# Antibody mutations against a PilZ domain-containing protein

The target is a PilZ domain-containing protein: MAAPKKRETRKSMKQPAWITLEGGFAVRHCLVQDISTAGAKLTLQDAAALPATIRLAFARDARTGRLCQVVWRRGASVGVKFIGK

The starting antibody Fv, with heavy (HC) and light (LC) chains each numbered sequentially: VH: EVQLVQSGAEVKKPGESLRISCKGSGYTFTLVFIEWVRQMPGKGLEWMGDIYPYLSVITYSPSFQGHVTISADKSISTAYLQWSSLKASDTAMYYCARNGDDTTNVFAYWGQGTLVTVSS VL: DIVMTQTPLSLPVTPGEPASISCKSSQSLYFEQIGINQLTWYLQKPGQSPQLLIYWASTRASGVPDRFSGSGSGTDFTLKISRVEAEDVGVYYCQNSLYDPYTFGQGTKLEIK

This is the structural model for those sequences.
Amino acid sequence: MAAPKKRETRKSMKQPAWITLEGGFAVRHCLVQDISTAGAKLTLQDAAALPATIRLAFARDARTGRLCQVVWRRGASVGVKFIGK
Amino acid sequence: EVQLVQSGAEVKKPGESLRISCKGSGYTFTLVFIEWVRQMPGKGLEWMGDIYPYLSVITYSPSFQGHVTISADKSISTAYLQWSSLKASDTAMYYCARNGDDTTNVFAYWGQGTLVTVSS
Amino acid sequence: DIVMTQTPLSLPVTPGEPASISCKSSQSLYFEQIGINQLTWYLQKPGQSPQLLIYWASTRASGVPDRFSGSGSGTDFTLKISRVEAEDVGVYYCQNSLYDPYTFGQGTKLEIK
């Protein structure tokens, strides 16, 4: 089999979410535009300033979030993949 | 107290333009979705689309994509639904709604509705 | 689009008797990331705007009497009224609250016999 070109099936949704940066001092509001078992597309203000590793939570308590790696950025949008819990 | 107050009833002719409004108060307007719902006479509820003003994200139901325009003016906490050219089939009650404080896509608060009548 | 199918579409009820409304979705409404079913119920009383009754399949909205209960998961959901009162008349809608477009069921008209 050649390189896996098939993307994970993405389910379109609009889910408010919160990004916690390393150190835990900043919580940034974002919108989850779609999600799969492997990752998500996020929309947020100042997406270009986002560090490469973030924690994404679906409740205001960031301790419930998932560890993510930023894999692409385009305008106000960011693609992430889930890399841990 | 959360309130959504919609603009008054409209009587229009086919081909005319129209913009109706939904003014929010008692909450932070930018941090919620404002939803638009159509109810044709004697029929059920139809989700038309929404706007998230904080991020300027607008989503349309496929059935309404290209037929209406959703927008907002954050400075006056108001969302809009607009037609460039009305049809008789646009005759309906139009509601705005917003999500609950910690809920997504749960329409916890509703405006009073705007009746739009399009007839010759 | 997720199709939401309600049964029955018309529900005449004697006051004081129970009522039950079924809602089936064409796809699961379970959101794994937070462990909830994103299914919502509304009531539209005659001449009024819709009002929220139940969210997350089983959580009553503020001010909703405890005679209203929601249950179910995945694709099958039920709204129950333990003892119907005259003020409960109107049209009940279920809604997919997980995936856009956020489609409604056809509505169930509850009437007093």

Every structure and effect described here comes from computational prediction rather than measurement.

## Step 1: LC Y99N

LC Y99N replaces a CDR-L3 tyrosine whose contacts are unknown, because the starting design cannot be placed reliably on the target. The mutation appears detrimental to predicted binding. The variant's placement is also uncertain, so contacts offer no explanation. The starting design remains the parent, meaning the best design so far.

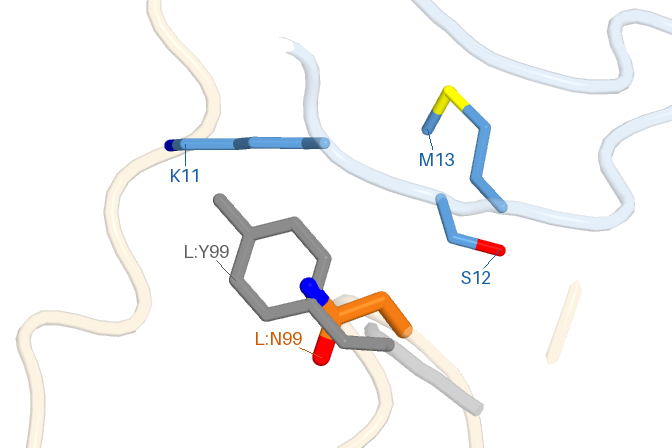
LC Y99N near target Lys11, Ser12 and Met13, with the old side chain gray, the new one orange and target residues blue. Each close-up shows one of several predicted models, with close polar atoms joined by dashes; some don't hold up in repeat predictions, and the text doesn't count them.

## Step 2: HC Y52V + LC F31S

Two aromatics with no established contacts shrink, HC Tyr52 in CDR-H2 and LC Phe31 in CDR-L1. Judged against the parent, the pair confers diminished predicted binding. Losing aromatic surface may matter, but the pose stays unresolved and neither mutation can be singled out.

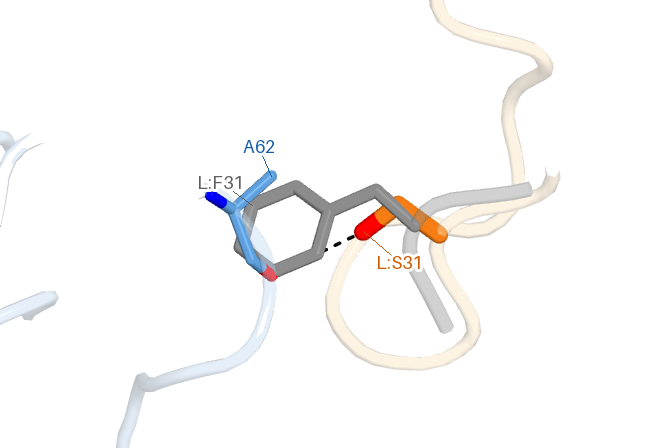
LC F31S near target Ala62, with the old binder laid onto the new pose.

## Step 3: HC Y52M + HC L55I

Both mutations fall in CDR-H2, where the partners of Tyr52 and Leu55 are still undetermined. In the model, the change seems to hurt. No dependable pose emerges to show why, and the parent stays.

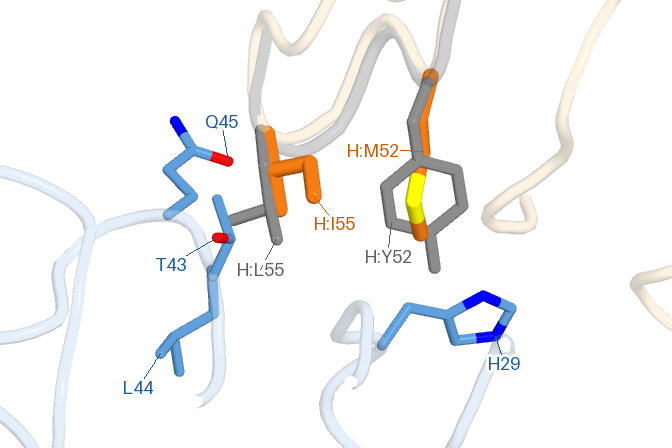
HC Y52M and HC L55I near target His29, Thr43, Leu44 and Gln45, with the old binder laid onto the new pose.

## Step 4: HC T104D + LC Q33F

Neither HC Thr104 in CDR-H3 nor LC Gln33 in CDR-L1 has contacts that can be trusted. The variant is predicted to engage the target more strongly than the parent does, and it becomes the new parent.

A credible pose now appears. HC Asp104 hydrogen-bonds to target Gln15 and rests against Pro16, while LC Phe33 lies against target Ile35, Phe58, Arg66 and Phe82. A ring suits that largely hydrophobic patch, and a carboxylate suits glutamine's amide, so either or both may anchor the complex.

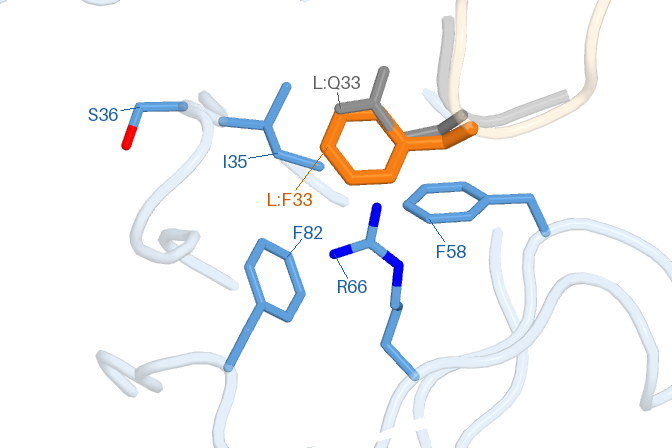
LC Q33F with target Ile35, Ser36, Phe58, Arg66 and Phe82.

## Step 5: HC Y52W

HC Tyr52, which leans on target Leu31, becomes tryptophan. The predicted result is a large loss relative to the parent. The model can no longer settle on a pose. Since valine and methionine also appeared in losing variants, this site may need tyrosine's particular shape, with the indole too bulky to fit.

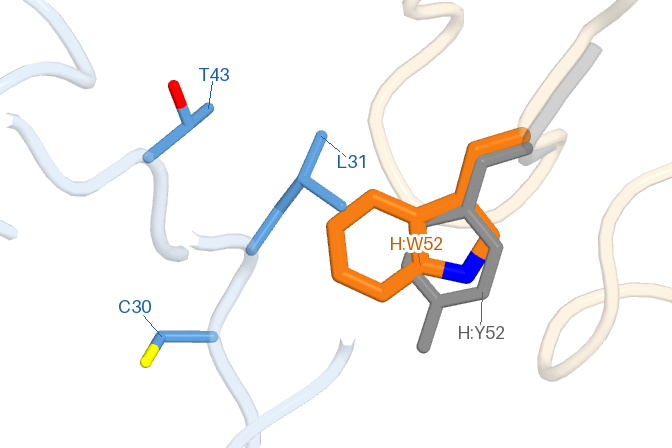
HC Y52W with target Cys30, Leu31 and Thr43.

## Step 6: LC Y99W + LC D100N

In CDR-L3, Tyr99 touches target Lys11 and Met13. Its neighbor Asp100 holds target Ser12, partly through a backbone-to-backbone hydrogen bond, and forms a salt bridge with target Lys14. Swapped into the parent, the pair greatly boosts predicted binding and is carried forward.

LC Trp99 keeps the tyrosine's partners and also reaches target Ile35. LC Asn100 retains Ser12 but gives up the salt bridge. Target Lys14 instead pairs with HC Glu35 and contacts HC Asp50, leaving HC Thr59, while HC Tyr52 gains a hydrogen bond to target His29. Wider hydrophobic coverage and a reseated lysine may both contribute.

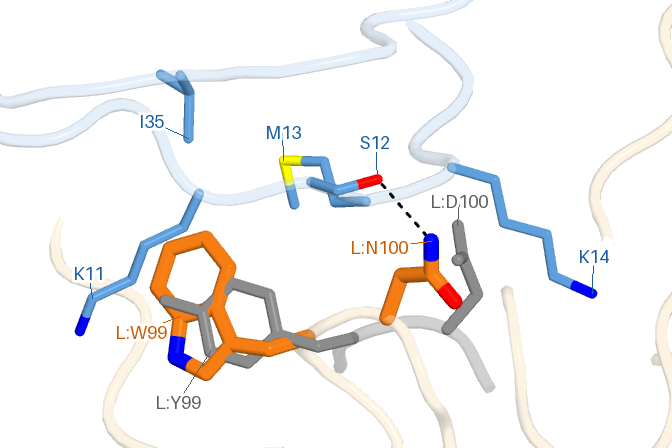
LC Y99W and LC D100N with target Lys11, Ser12, Met13, Lys14 and Ile35.

## Step 7: HC F33Q + LC Y102F

HC Phe33 in CDR-H1 covers target Lys14, Pro16 and Leu31. LC Tyr102 in CDR-L3 lies along that lysine and hydrogen-bonds to its backbone. The pair appears detrimental to modelled binding and is dropped.

HC Gln33 hydrogen-bonds to target Lys14 but no longer reaches Leu31. LC Phe102 lacks the hydroxyl for the backbone bond, and the HC Glu35 salt bridge disappears. The new polar contact probably cannot repay these losses.

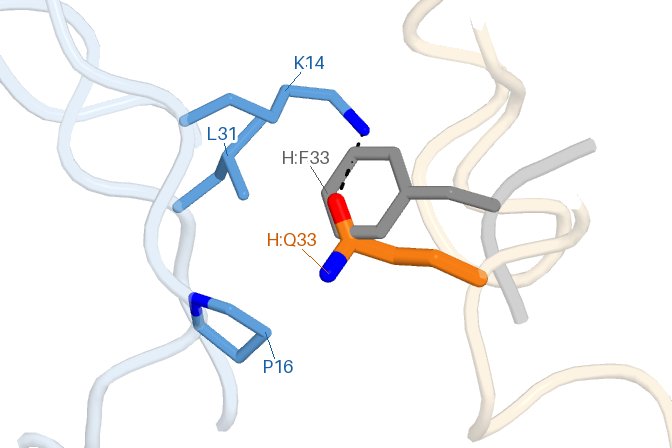
HC F33Q with target Lys14, Pro16 and Leu31.

## Step 8: HC D50S

HC Asp50 in CDR-H2 sits against target Lys14 and forms a salt bridge with it. Judged against the parent, serine here confers improved predicted binding, making this variant the new parent.

HC Ser50 still touches the lysine, without the charge pairing, so contacts alone do not explain the gain. Plausibly HC Glu35 already satisfies the lysine, and another carboxylate nearby costs more in repulsion and lost hydration than it returns.

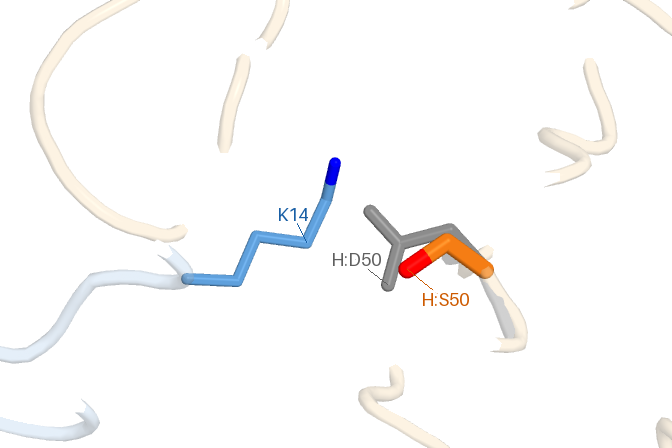
HC D50S with target Lys14.

## Step 9: HC L55M + LC Y102D

HC Leu55 touches target Leu44, and LC Tyr102 holds the backbone of target Lys14. The change seems to hurt predicted binding, so the parent stands.

HC Met55 spreads across target His29, Cys30, Leu31, Thr43 and Leu44, though HC Val57 loses Thr43. LC Asp102 trades the ring and backbone bond for a salt bridge with Lys14. As Step 8 suggests, extra acid around this lysine may be unhelpful, but the methionine could also be responsible.

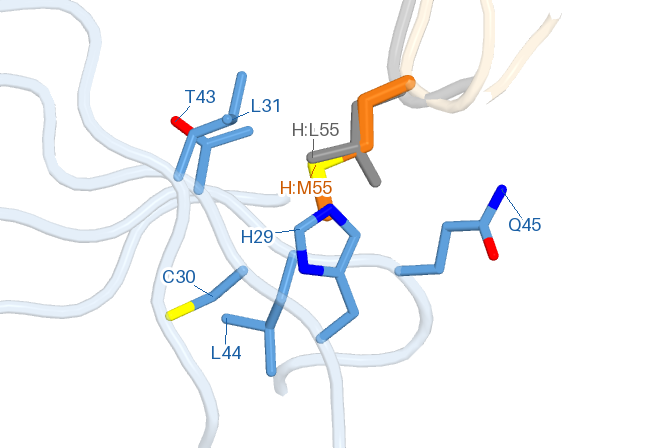
HC L55M with target His29, Cys30, Leu31, Thr43, Leu44 and Gln45.

## Step 10: HC N105R

HC Asn105 in CDR-H3 hydrogen-bonds to both the backbone and the side chain of target Lys14. The arginine variant is expected to engage the target far less strongly than the parent does.

HC Arg105 keeps the backbone bond and meets target Gln15, but Lys14 loses its side-chain bond and its contacts with HC Phe33, Glu35 and Ser50. A long, positive side chain probably pushes the like-charged lysine out of its pocket.

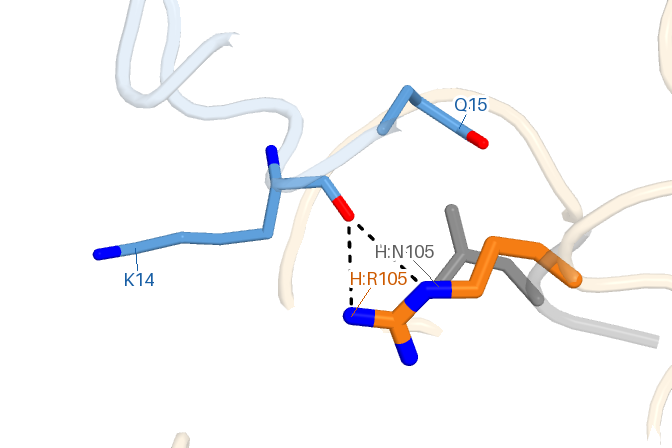
HC N105R with target Lys14 and Gln15.

## Step 11: LC W99M + LC N100T

LC Trp99 spans target Lys11, Met13 and Ile35, while LC Asn100 grips Ser12. For this pair, the computed result is a loss of binding relative to the parent.

LC Thr100 preserves hydrogen bonding to target Ser12 and touches Met13. However, LC Met99 reaches only Lys11, and LC Gln27 loses its hydrogen bond to that lysine. Removing the broad ring is a plausible cause, although the mutations are not separated.

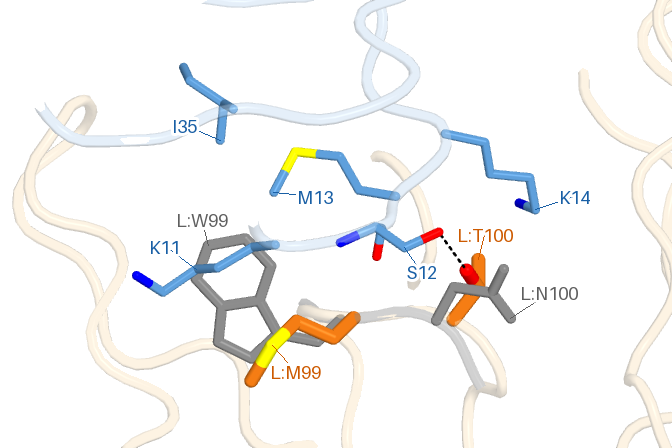
LC W99M and LC N100T with target Lys11, Ser12, Met13, Lys14 and Ile35.

## Step 12: HC F33L + HC L55M

HC Phe33 bridges target Lys14, Pro16 and Leu31, and HC Leu55 meets Leu44. Swapped into the parent, these mutations severely impair predicted binding.

HC Leu33, like glutamine earlier, falls short of target Leu31. HC Met55 touches Cys30, Leu31, Leu44 and Gln45, and HC Asp102 gains a salt bridge with target Arg60, yet the design is not rescued. The phenyl ring may be important, though methionine has now also appeared in two losing pairs.

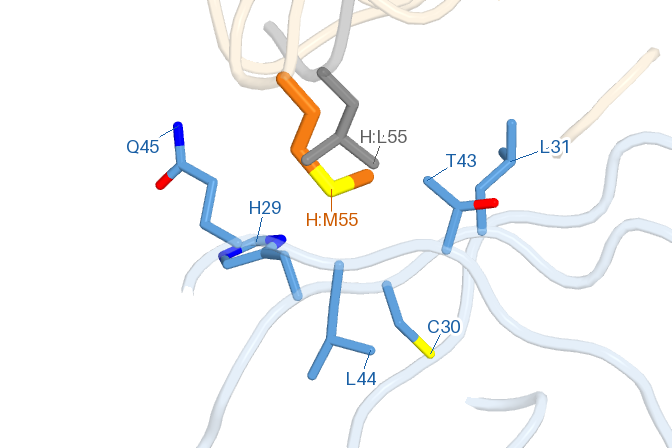
HC L55M with target His29, Cys30, Leu31, Thr43, Leu44 and Gln45.

## Step 13: HC V57L + LC F31D

HC Val57 in CDR-H2 rests on target Leu31 and Thr43, and LC Phe31 nestles against target Met13, Ile35 and Phe58. The pair appears highly detrimental to predicted binding.

The pose becomes unreliable, leaving no new contacts to interpret. Aspartate is a poor match for a hydrophobic patch, and serine here also accompanied a loss, but the larger leucine may add crowding of its own.

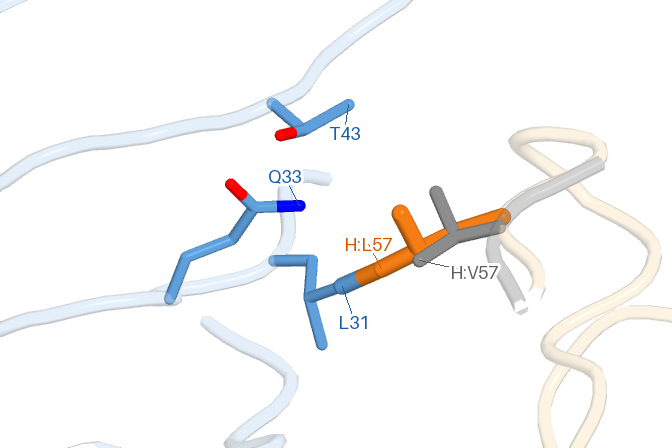
HC V57L with target Leu31, Gln33 and Thr43.

## Step 14: HC Y52A + LC Y102F

HC Tyr52 lies against target His29 and hydrogen-bonds to it, while LC Tyr102 bonds to the backbone of target Lys14. Judged against the parent, the pair confers greatly diminished predicted binding.

HC Ala52 makes no lasting contact, and HC Tyr54 also lets go of His29. LC Phe102 touches target Met13 and Lys14 but again lacks the backbone bond. Both tyrosines probably matter through their hydroxyls as well as their shapes.

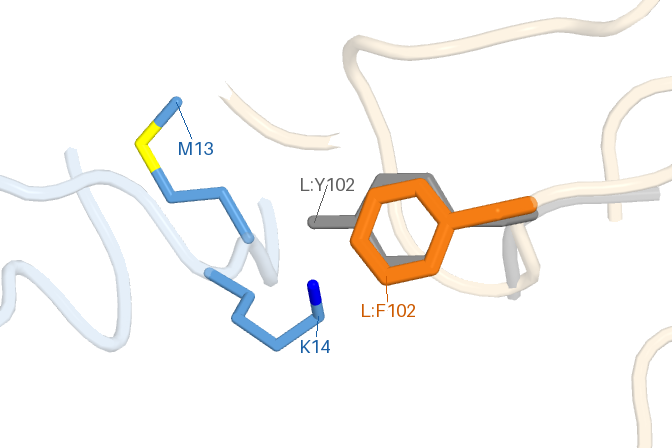
LC Y102F with target Met13 and Lys14.

## Step 15: HC T103S

HC Thr103 in CDR-H3 has no persistent contact with the target. The change seems to do essentially nothing to predicted binding. Serine likewise stays clear of the target, which probably makes the missing methyl group unimportant. The parent keeps its threonine.

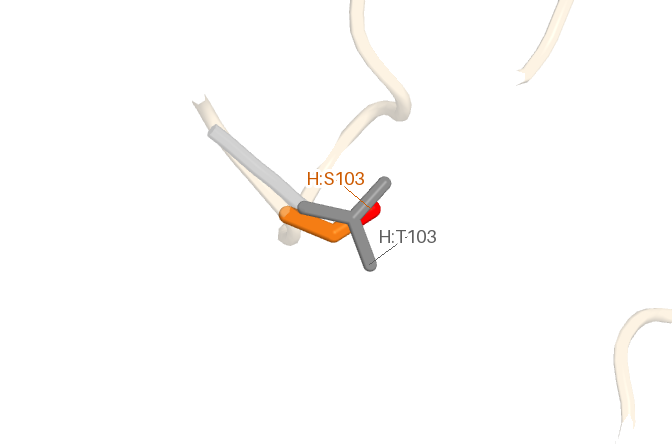
HC T103S, with no target residue close enough to be drawn.

## Step 16: HC Y54L + HC D104N

HC Tyr54 in CDR-H2 lies against target His29 and Gln45, hydrogen-bonding to the latter. HC Asp104 engages target Gln15 and Pro16. The variant is predicted to bind less strongly than the parent does and is set aside.

HC Leu54 only grazes Gln45. HC Asn104 keeps the aspartate's partners and bonds to the backbone of target Lys14, while HC Asn105 loses that bond. The missing tyrosine contacts are a likely cause, though neutralizing Asp104 may contribute.

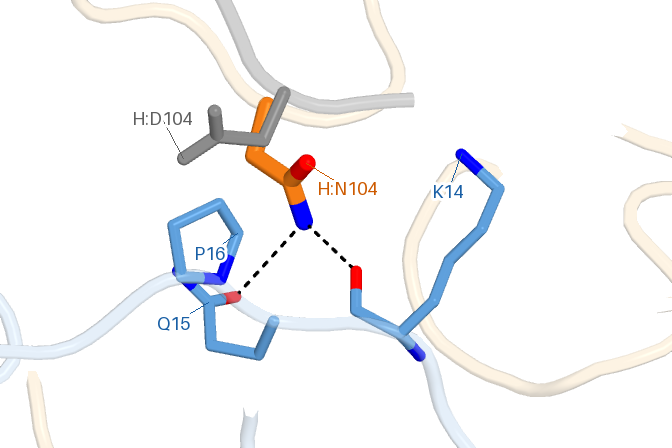
HC D104N with target Lys14, Gln15 and Pro16.

## The best design

The best design comes from Step 8 and carries HC D50S + HC T104D + LC Q33F + LC Y99W + LC D100N. Its interface is modelled with confidence, and its predicted binding is far better than that of the start.

Its sequences are: VH: EVQLVQSGAEVKKPGESLRISCKGSGYTFTLVFIEWVRQMPGKGLEWMGSIYPYLSVITYSPSFQGHVTISADKSISTAYLQWSSLKASDTAMYYCARNGDDTDNVFAYWGQGTLVTVSS VL: DIVMTQTPLSLPVTPGEPASISCKSSQSLYFEFIGINQLTWYLQKPGQSPQLLIYWASTRASGVPDRFSGSGSGTDFTLKISRVEAEDVGVYYCQNSLWNPYTFGQGTKLEIK

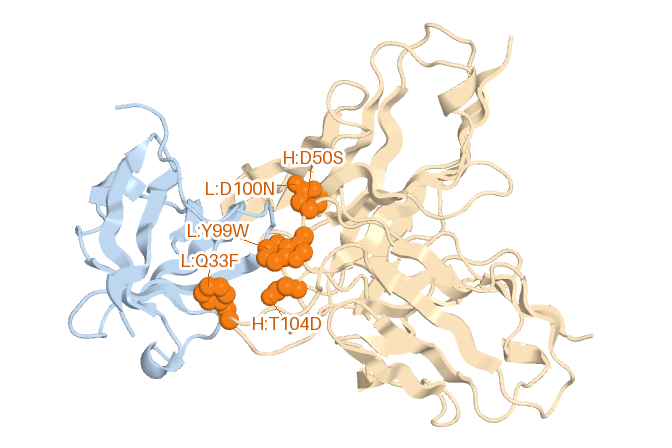
The final complex, with the target pale blue, the binder pale orange and side chains that differ from the start as orange spheres.

## What this target wants

The predictions favor a pocket around target Lys14 with HC Glu35 as the acidic partner, a small neutral residue at HC 50, and hydrogen bonds from HC Asn105 and LC Tyr102. On either side, LC Asn100 holds target Ser12 and HC Asp104 holds Gln15.

They also favor aromatics at LC 31, 33 and 99 over the hydrophobic surface formed by target Met13, Ile35, Phe58 and Phe82. On the heavy chain, Phe33 spans target Lys14, Pro16 and Leu31, Tyr52 and Tyr54 engage His29 and Gln45, and Leu55 and Val57 cover Leu44, Leu31 and Thr43.

The models disfavor arginine at HC 105, tryptophan at HC 52 and extra acid beside target Lys14. Variants that strip away the interface's aromatic rings also fare worse, though that evidence comes mostly from paired mutations. Additional contacts or salt bridges alone do not ensure better predicted binding.